# Designing a minibinder against a Flavobacterium CheY-like receiver domain

The site on this CheY-like receiver domain from Flavobacterium poses a problem of mixed chemistry. Aspartates and glutamates border a small hydrophobic patch, so a binder has to cover nonpolar surface without stranding the charges beside it. All structures and outcomes described here came from computation, and none was measured in an experiment.

Target sequence: MSFQSYIKNIFLTDDDSDDCVLFSEALQELFPNEKANLTITNDGVKLMEALKEKVPPAPEVIFLDLNMPRKNGFECIAEIRNTPKYKNIPIIIFSTSSNNDIVDKTYAHGANYYICKPQSYPLLKKTIAFVLSFDLKKLSQQPLRDKFVINMA

Starting design, a 94-residue minibinder: VSPVSLEELDEAFAGDLERLRALLGRLREAIRRGRLSREEAAEYRDRLKAFAESLFRIIMSPAFRQKPKEERQPFKNVYFALRRAIEELEERLQ

A model of the two together, with the target as the first chain:
């Protein structure tokens, strides 16, 4: 399985540095020959700084944790959707929570997909590979609520 | 003769993660120095993969993630030590 060729820049924002390492290692194992850049930030303030510094071009996708210091994931979604040059960037929530109220809130804020962090490393890799196989139209849409949560278990 | 037995690894995994990390360091040194047979390397790889799978489930569980970072970090450190040792064993077996 391989990236769609349009994916050049991937952002990951997560305050758990070890989760960031796991994501980075999973991505490298899945796509050892792919040229896409991974930009890692550890809180929402750093994410907004990276967007300001690196856009243009916008990343093709942001993987975003919810529970972060200084600026949480909900605040990041809101700010991104309210900033014209970022408002269409695909946002995939990547969180430990399976609480439906939290999932509904991220949907209402305009996230494109929701992933509950998998509890096995093979499932983590499978889930990353699945979302990075989306074409631009599928990645950029907000699907109907019943298709919003990605669960590869 | 390996400087680390499977029984030592099992006991450390069951009750002493700091000792497990130290044993993994000794195991990795034995790998680098060519002191493991291919059969031993395969047995260690399989056992360490089982440890890593179990530990990953713990690390990713909601109950664990509610704990203070200081309590979580030793488990994460061991998990990554396991990943590194497994990688070296797999490289040796090629």
């Amino acid at each position: 399985m391989s990236f769609q060729s349009y994916i050049k820049n991937i952002f990951l924002t997560d305050d758990d540095s070890d989760d960031c390492v796991l994501f980075s290692e999973a991505l490298q194992e899945l796509f050892p020959n792919e040229k896409a850049n991974l930009t890692i930030t550890n809180d929402g303030v750093k994410l907004m700084e990276a967007l300001k510094e690196k856009v243009p071009p916008a990343p093709e996708v942001i993987f975003l944790d919810l529970n972060m210091p200084r600026k949480n994931g909900f605040e990041c979604i809101a700010e991104i959707r309210n900033t014209p040059k970022y408002k269409n960037i695909p946002i995939i929530i990547f969180s430990t929570s399976s609480n439906n109220d939290i999932v509904d809130k991220t949907y209402a804020h305009g996230a494109n997909y929701y992933i509950c962090k998998p509890q096995s490393y093979p499932l983590l890799k499978k889930t990353i590979a699945f979302v990075l196989s989306f074409d631009l139209k599928k990645l950029s849409q907000q699907p109907l609520r019943d298709k919003f949560v990605i669960n590869m278990a | 003769v390996s400087p680390v037995s499977l029984e030592e690894l099992d006991e450390a995994f069951a009750g002493d993660l700091e000792r497990l990390r130290a044993l993994l360091g000794r195991l990795r040194e034995a790998i680098r120095r060519g002191r493991l047979s291919r059969e031993e390397a395969a047995e260690y790889r399989d056992r360490l993969k089982a440890f890593a799978e179990s530990l990953f489930r713990i690390i990713m569980s909601p109950a664990f993630r509610q704990k203070p970072k200081e309590e979580r970090q030793p488990f994460k450190n061991v998990y990554f030590a396991l990943r590194r040792a497994i990688e070296e064993l797999e490289e040796r077996l090629q």

In the starting model, the binder's Phe56, Tyr79 and Phe80 gathered around target Leu22. Binder Arg65, Arg72 and Lys76 formed salt bridges at the target's aspartate cluster, while Arg83 and Arg84 did so at its glutamates. All substitutions below are in the binder.

Step 1. F56I, P62L and F80W together were predicted to bind far more weakly. Phe56 in helix 3 had lain against target Leu22, Gln119, Ser120 and Tyr121, and Phe80 in helix 5 against Asp18, Val21 and Leu22. Pro62 had only grazed target Gln119. The variant had no reliable pose, so its contacts were unknown. Losing one ring and enlarging another may have spoiled the fit, and the starting design was retained.

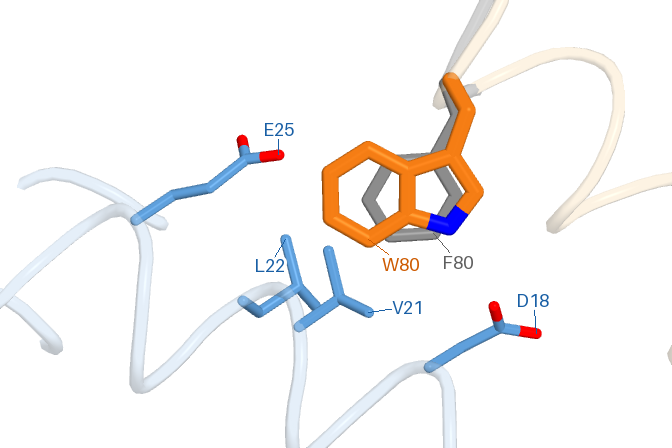
F80W overlaid on the earlier pose beside target Asp18, Val21, Leu22 and Glu25, with the old side chain gray, the new one orange and target residues blue. The close-ups each come from a single predicted structure, whose polar contacts are dashed; the text counts only contacts that most of the models share.

Step 2. M60R, R72Y and R83T brought a large predicted loss. Met60 had touched target Lys117 and Gln119. Arg72 had paired with target Asp16, and Arg83 with Glu25 and Glu29 while also hydrogen bonding to Tyr121. The model could not place the variant with confidence. Removing positive charge from both acidic regions was a plausible cause, though Arg60 may also have contributed.

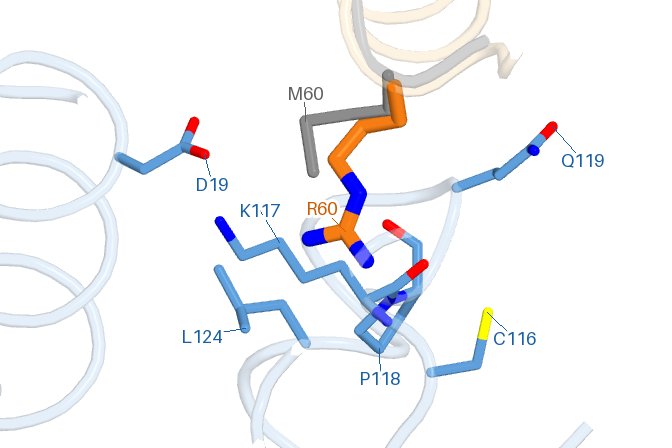
M60R superimposed on the earlier pose, near target Asp19, Lys117, Pro118 and Gln119.

Step 3. I59L and F75Y were strongly disfavored by the calculation. Neither position 59 in helix 3 nor position 75 in helix 5 touched the target consistently, before or after. The contacts did not explain the result, and the starting design stayed in place.

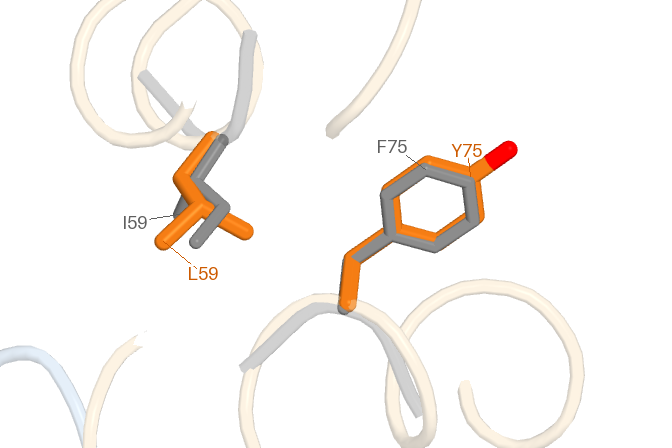
I59L and F75Y, with no target residue close enough to draw.

Step 4. With K69A, Y79F and F80L, the modelled interface improved greatly. Phe79, lacking the tyrosine hydroxyl, kept target Leu22 and added Tyr121. Leu80 lay against target Val21 and Glu25, whereas Phe80 had reached Asp18, Val21 and Leu22. Position 69 made no lasting contact in either form. Helix 3 also engaged differently: binder Glu53 met target Pro122, Ile59 met Asp18, and Met60 left Lys117 for Leu22. Binder Arg65 lost its touch on target Thr96 and its proximity to the like-charged Lys117. Trimming the helix 5 side chains may have let the binder settle better, but no substitution was isolated. This became the best design so far.

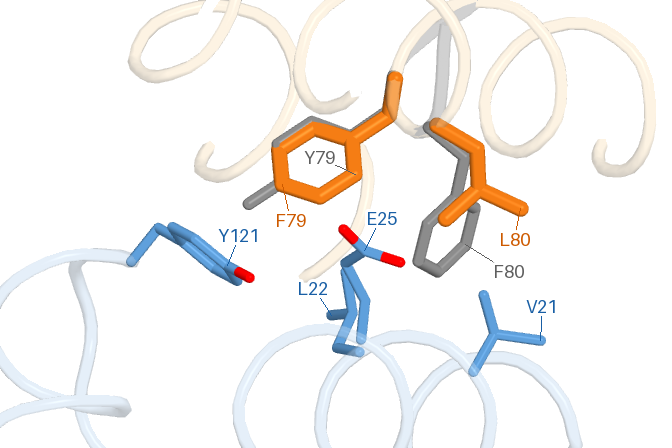
F80L and Y79F with target Val21, Leu22, Glu25 and Tyr121, the old binder overlaid on the new pose.

Step 5. K76N and R83H were computed to be highly unfavorable, and were dropped. Lys76 had formed a salt bridge with target Asp18, hydrogen bonded to Ser17 and rested on Val21. Arg83 had stretched across target Glu25, Glu29 and Tyr121, pairing with Glu29. No trustworthy pose emerged. Both replacements were shorter and largely uncharged, so they probably could not sustain the salt bridges.

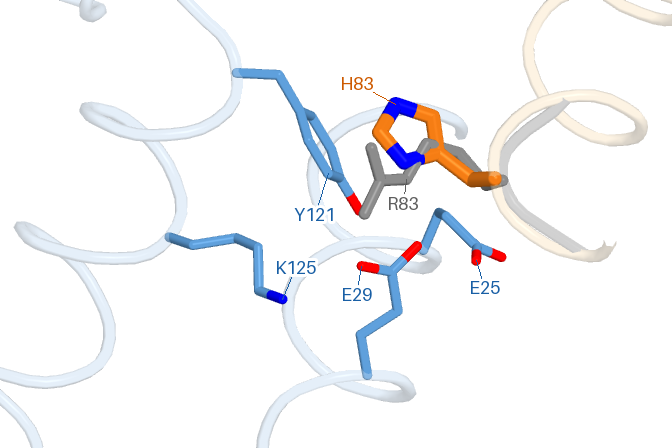
R83H placed on the earlier pose, among target Glu25, Glu29, Tyr121 and Lys125.

Step 6. Under L80W and R83Y, the modelled interface deteriorated sharply, and the pair was discarded. The binding mode became uncertain. Tryptophan may have been too bulky for the spot Leu80 occupied on target Val21 and Glu25, which would also fit step 1. Tyrosine at 83 offered no charge to target Glu29.

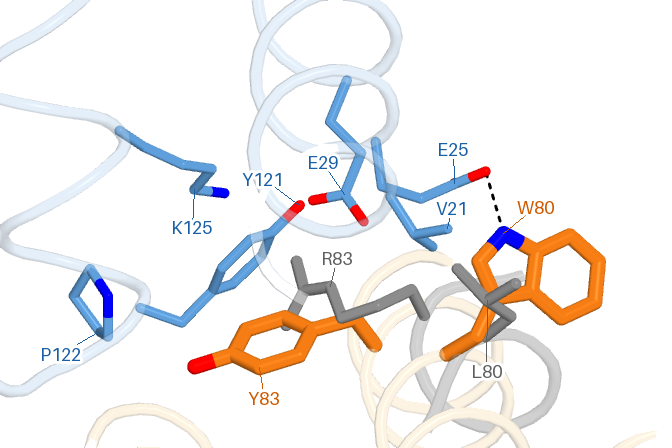
R83Y and L80W near target Val21, Glu25, Glu29 and Tyr121.

Step 7. E53D and R84K left predicted binding essentially unchanged. Glu53 had hydrogen bonded to the backbone of target Tyr121 and leaned on Pro122, and the shorter Asp53 only brushed them. Lys84 kept the salt bridge to target Glu25 but lost Arg84's bridge to Glu29, while binder Met60 regained target Lys117. The lost contacts seemed dispensable, or were offset. The step 4 design remained the best so far.

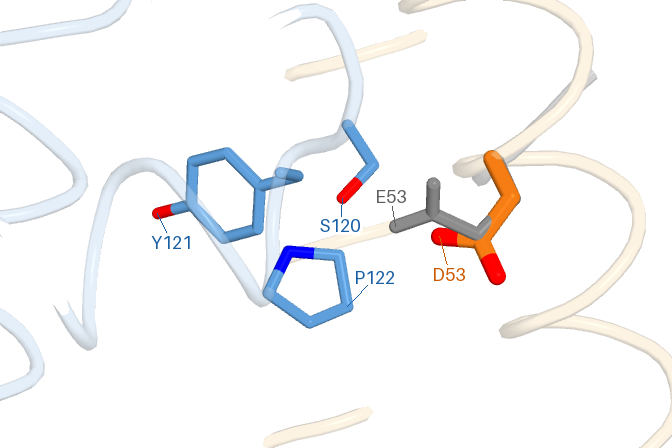
E53D beside target Ser120, Tyr121 and Pro122.

Step 8. A large predicted loss followed E53R and M60Y, and neither was kept. They replaced Glu53, on target Tyr121 and Pro122, and Met60, on target Leu22, and the resulting pose was unreliable. Both brought larger side chains to helix 3, so crowding was one possible reading.

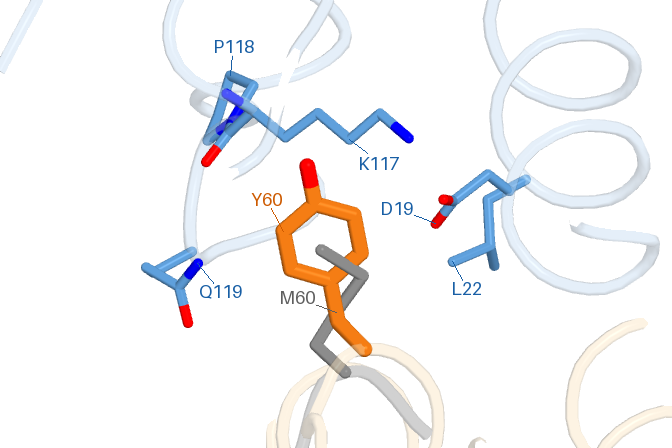
M60Y overlaid on the earlier pose, near target Asp19, Leu22, Lys117 and Gln119.

Step 9. The variant carrying E53I, K76E and R83Y was predicted to bind much more weakly. It could not be positioned confidently and was set aside. Glu76 put a negative charge where lysine had paired with target Asp18, Tyr83 removed a partner of target Glu29, and Ile53 could not form a side-chain hydrogen bond. Repulsion and lost salt bridges were likely contributors.

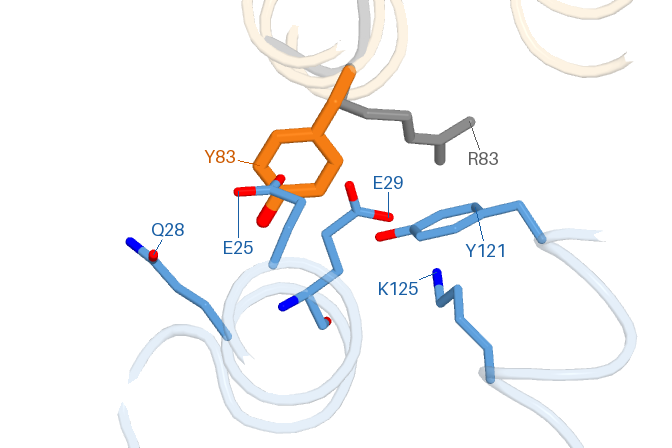
R83Y superimposed on the earlier pose, with target Glu25, Glu29, Tyr121 and Lys125.

Step 10. F56Y and E87M gave a predicted gain. Tyr56 preserved the ring's contacts with target Leu22, Gln119, Ser120 and Tyr121, and added a hydrogen bond to the backbone of Pro118. In helix 5, Met87 still lay on target Glu29, but without the like-charge pairing that Glu87 had imposed. Either the new bond or the relieved repulsion could have helped, and both substitutions were carried forward.

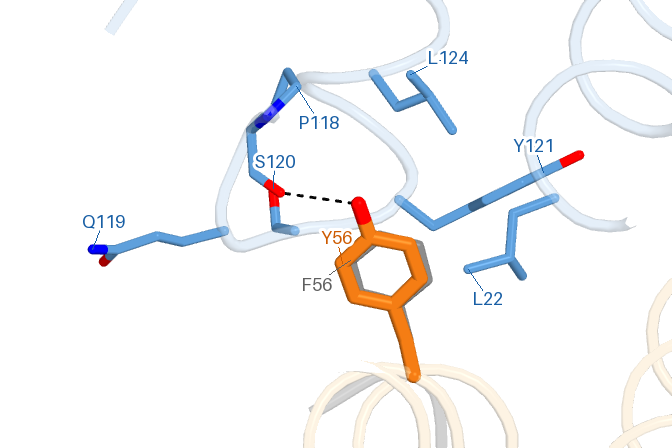
F56Y among target Leu22, Pro118, Gln119, Ser120 and Tyr121.

Step 11. E53N, M60K and R65K were favored by the calculation and entered the best design so far. Lys60 kept methionine's contact with target Leu22 and added a salt bridge to Asp19, as suits a hydrocarbon stem with a charged tip. Lys65 in helix 4 retained target Asp16 and Asp19 and also reached Asp18. Asn53 gave up the backbone hydrogen bond and only skimmed target Pro122, and binder Lys76 lost its bond to target Ser17. Fuller pairing with the aspartates probably outweighed these losses. Arginine at 60 had been part of a large predicted loss in step 2, though with other substitutions and on an earlier design.

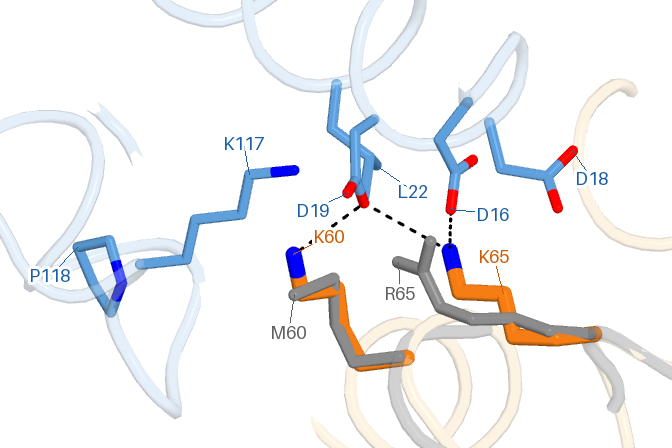
R65K and M60K with target Asp16, Asp18, Asp19 and Leu22.

Step 12. V4P and R38K made no appreciable difference to predicted binding and were not adopted. Position 4 in a loop and position 38 in helix 3 had no sustained contact with the target, before or after.

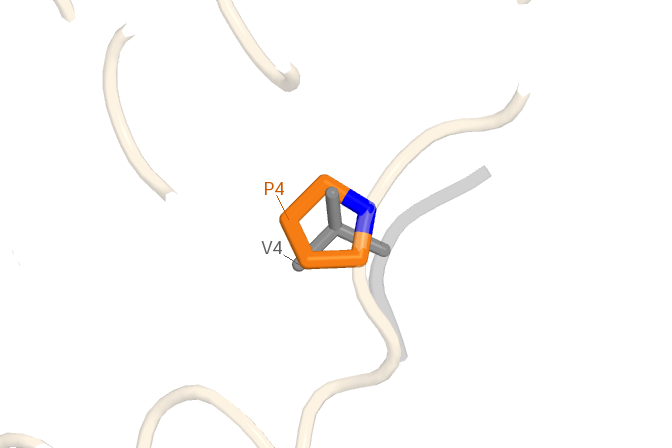
V4P, with no target residue near enough to show.

Step 13. R72K and R83K were computed to be strongly unfavorable, and both arginines stayed. Lys72 still paired with target Asp18, by then Arg72's partner, and Lys83 still paired with Glu29 and touched Glu25 and Tyr121. However, binder positions 83 and 87 both lost their packing on target Glu29, while binder Phe64 gained a contact with Asp18. These shifts were modest for so large a loss. They suggested that charge alone was insufficient, and that arginine's reach and flat guanidinium group mattered at one or both positions.

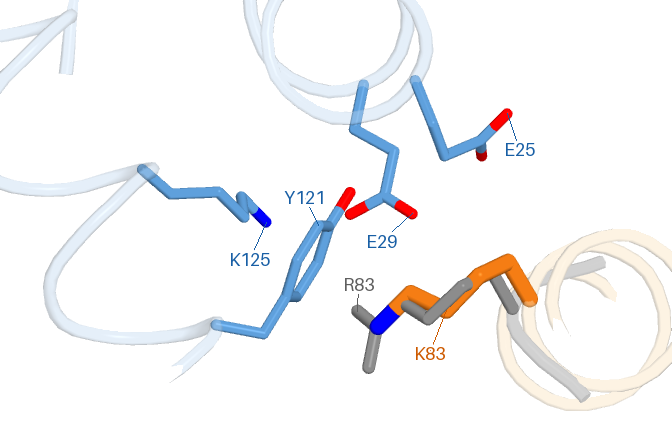
R83K with target Glu25, Glu29, Tyr121 and Lys125.

Step 14. With E29A, R33A and R57K, the modelled interface was about as good as before. The binder's own Glu29 and Arg33, in helix 2, had no persistent target contact, nor did the alanines. Lys57 lost only Arg57's glancing touch on target Gln119. The step 11 design was retained.

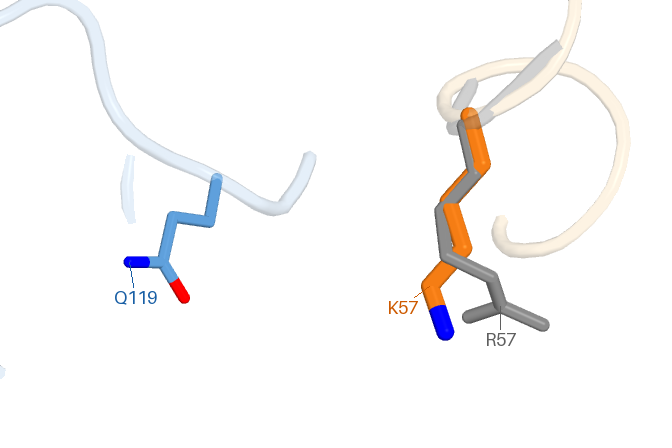
R57K near target Gln119.

Step 15. L6P, S54G and I59L were predicted to bind more weakly and were not kept. Ile59 had packed against target Asp18, whereas Leu59 only grazed Asp18 and Leu22. Positions 6 and 54 made no steady contact, but proline and glycine can destabilize helices, here helices 1 and 3. I59L had also accompanied the loss in step 3, although it was never tested alone.

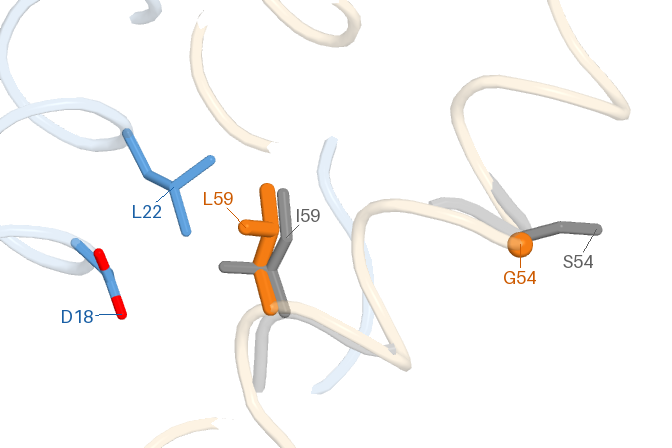
I59L and S54G, with target Asp18 and Leu22.

The best design overall came from step 11. It combined E53N, F56Y, M60K, R65K, K69A, Y79F, F80L and E87M, had a confidently modelled interface, and was predicted to bind far more tightly than the start.

Final design: VSPVSLEELDEAFAGDLERLRALLGRLREAIRRGRLSREEAAEYRDRLKAFANSLYRIIKSPAFKQKPAEERQPFKNVFLALRRAIMELEERLQ

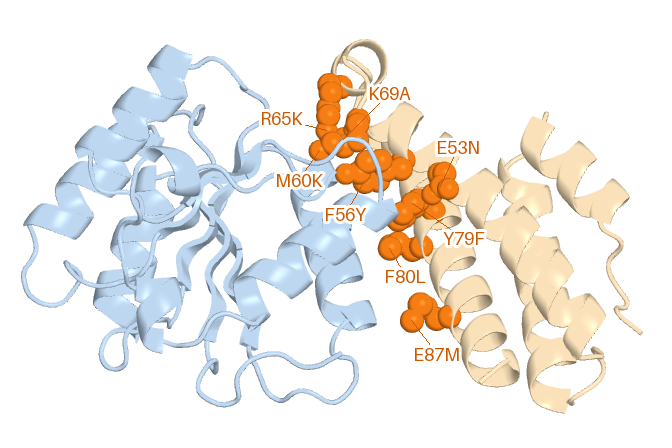
The final complex, with the target pale blue, the binder pale orange and side chains that differ from the start as orange spheres.

The predictions favored a closely fitted hydrophobic center on this target. Binder Tyr56 and Phe79 supplied rings for target Leu22 and Tyr121, with Tyr56 also bonding to the Pro118 backbone. A moderate aliphatic side chain, Leu80, covered target Val21, and binder Ile59 rested on Asp18.

On either side, the calculations favored long, positively charged side chains. Binder Lys60, Lys65, Arg72 and Lys76 served target Asp16, Asp18 and Asp19. Binder Arg83 and Arg84 served target Glu29 and Glu25, with neutral Met87 beside them. Every variant that replaced Arg83 suffered a large predicted loss, while position 84 appeared to accept lysine.

The predictions argued against acidic residues at binder positions 76 and 87, tryptophan at 80, leucine at 59, proline or glycine within helices, and exchanging Arg72 and Arg83 even for lysines. Because substitutions always came in groups, each of these preferences remains an inference.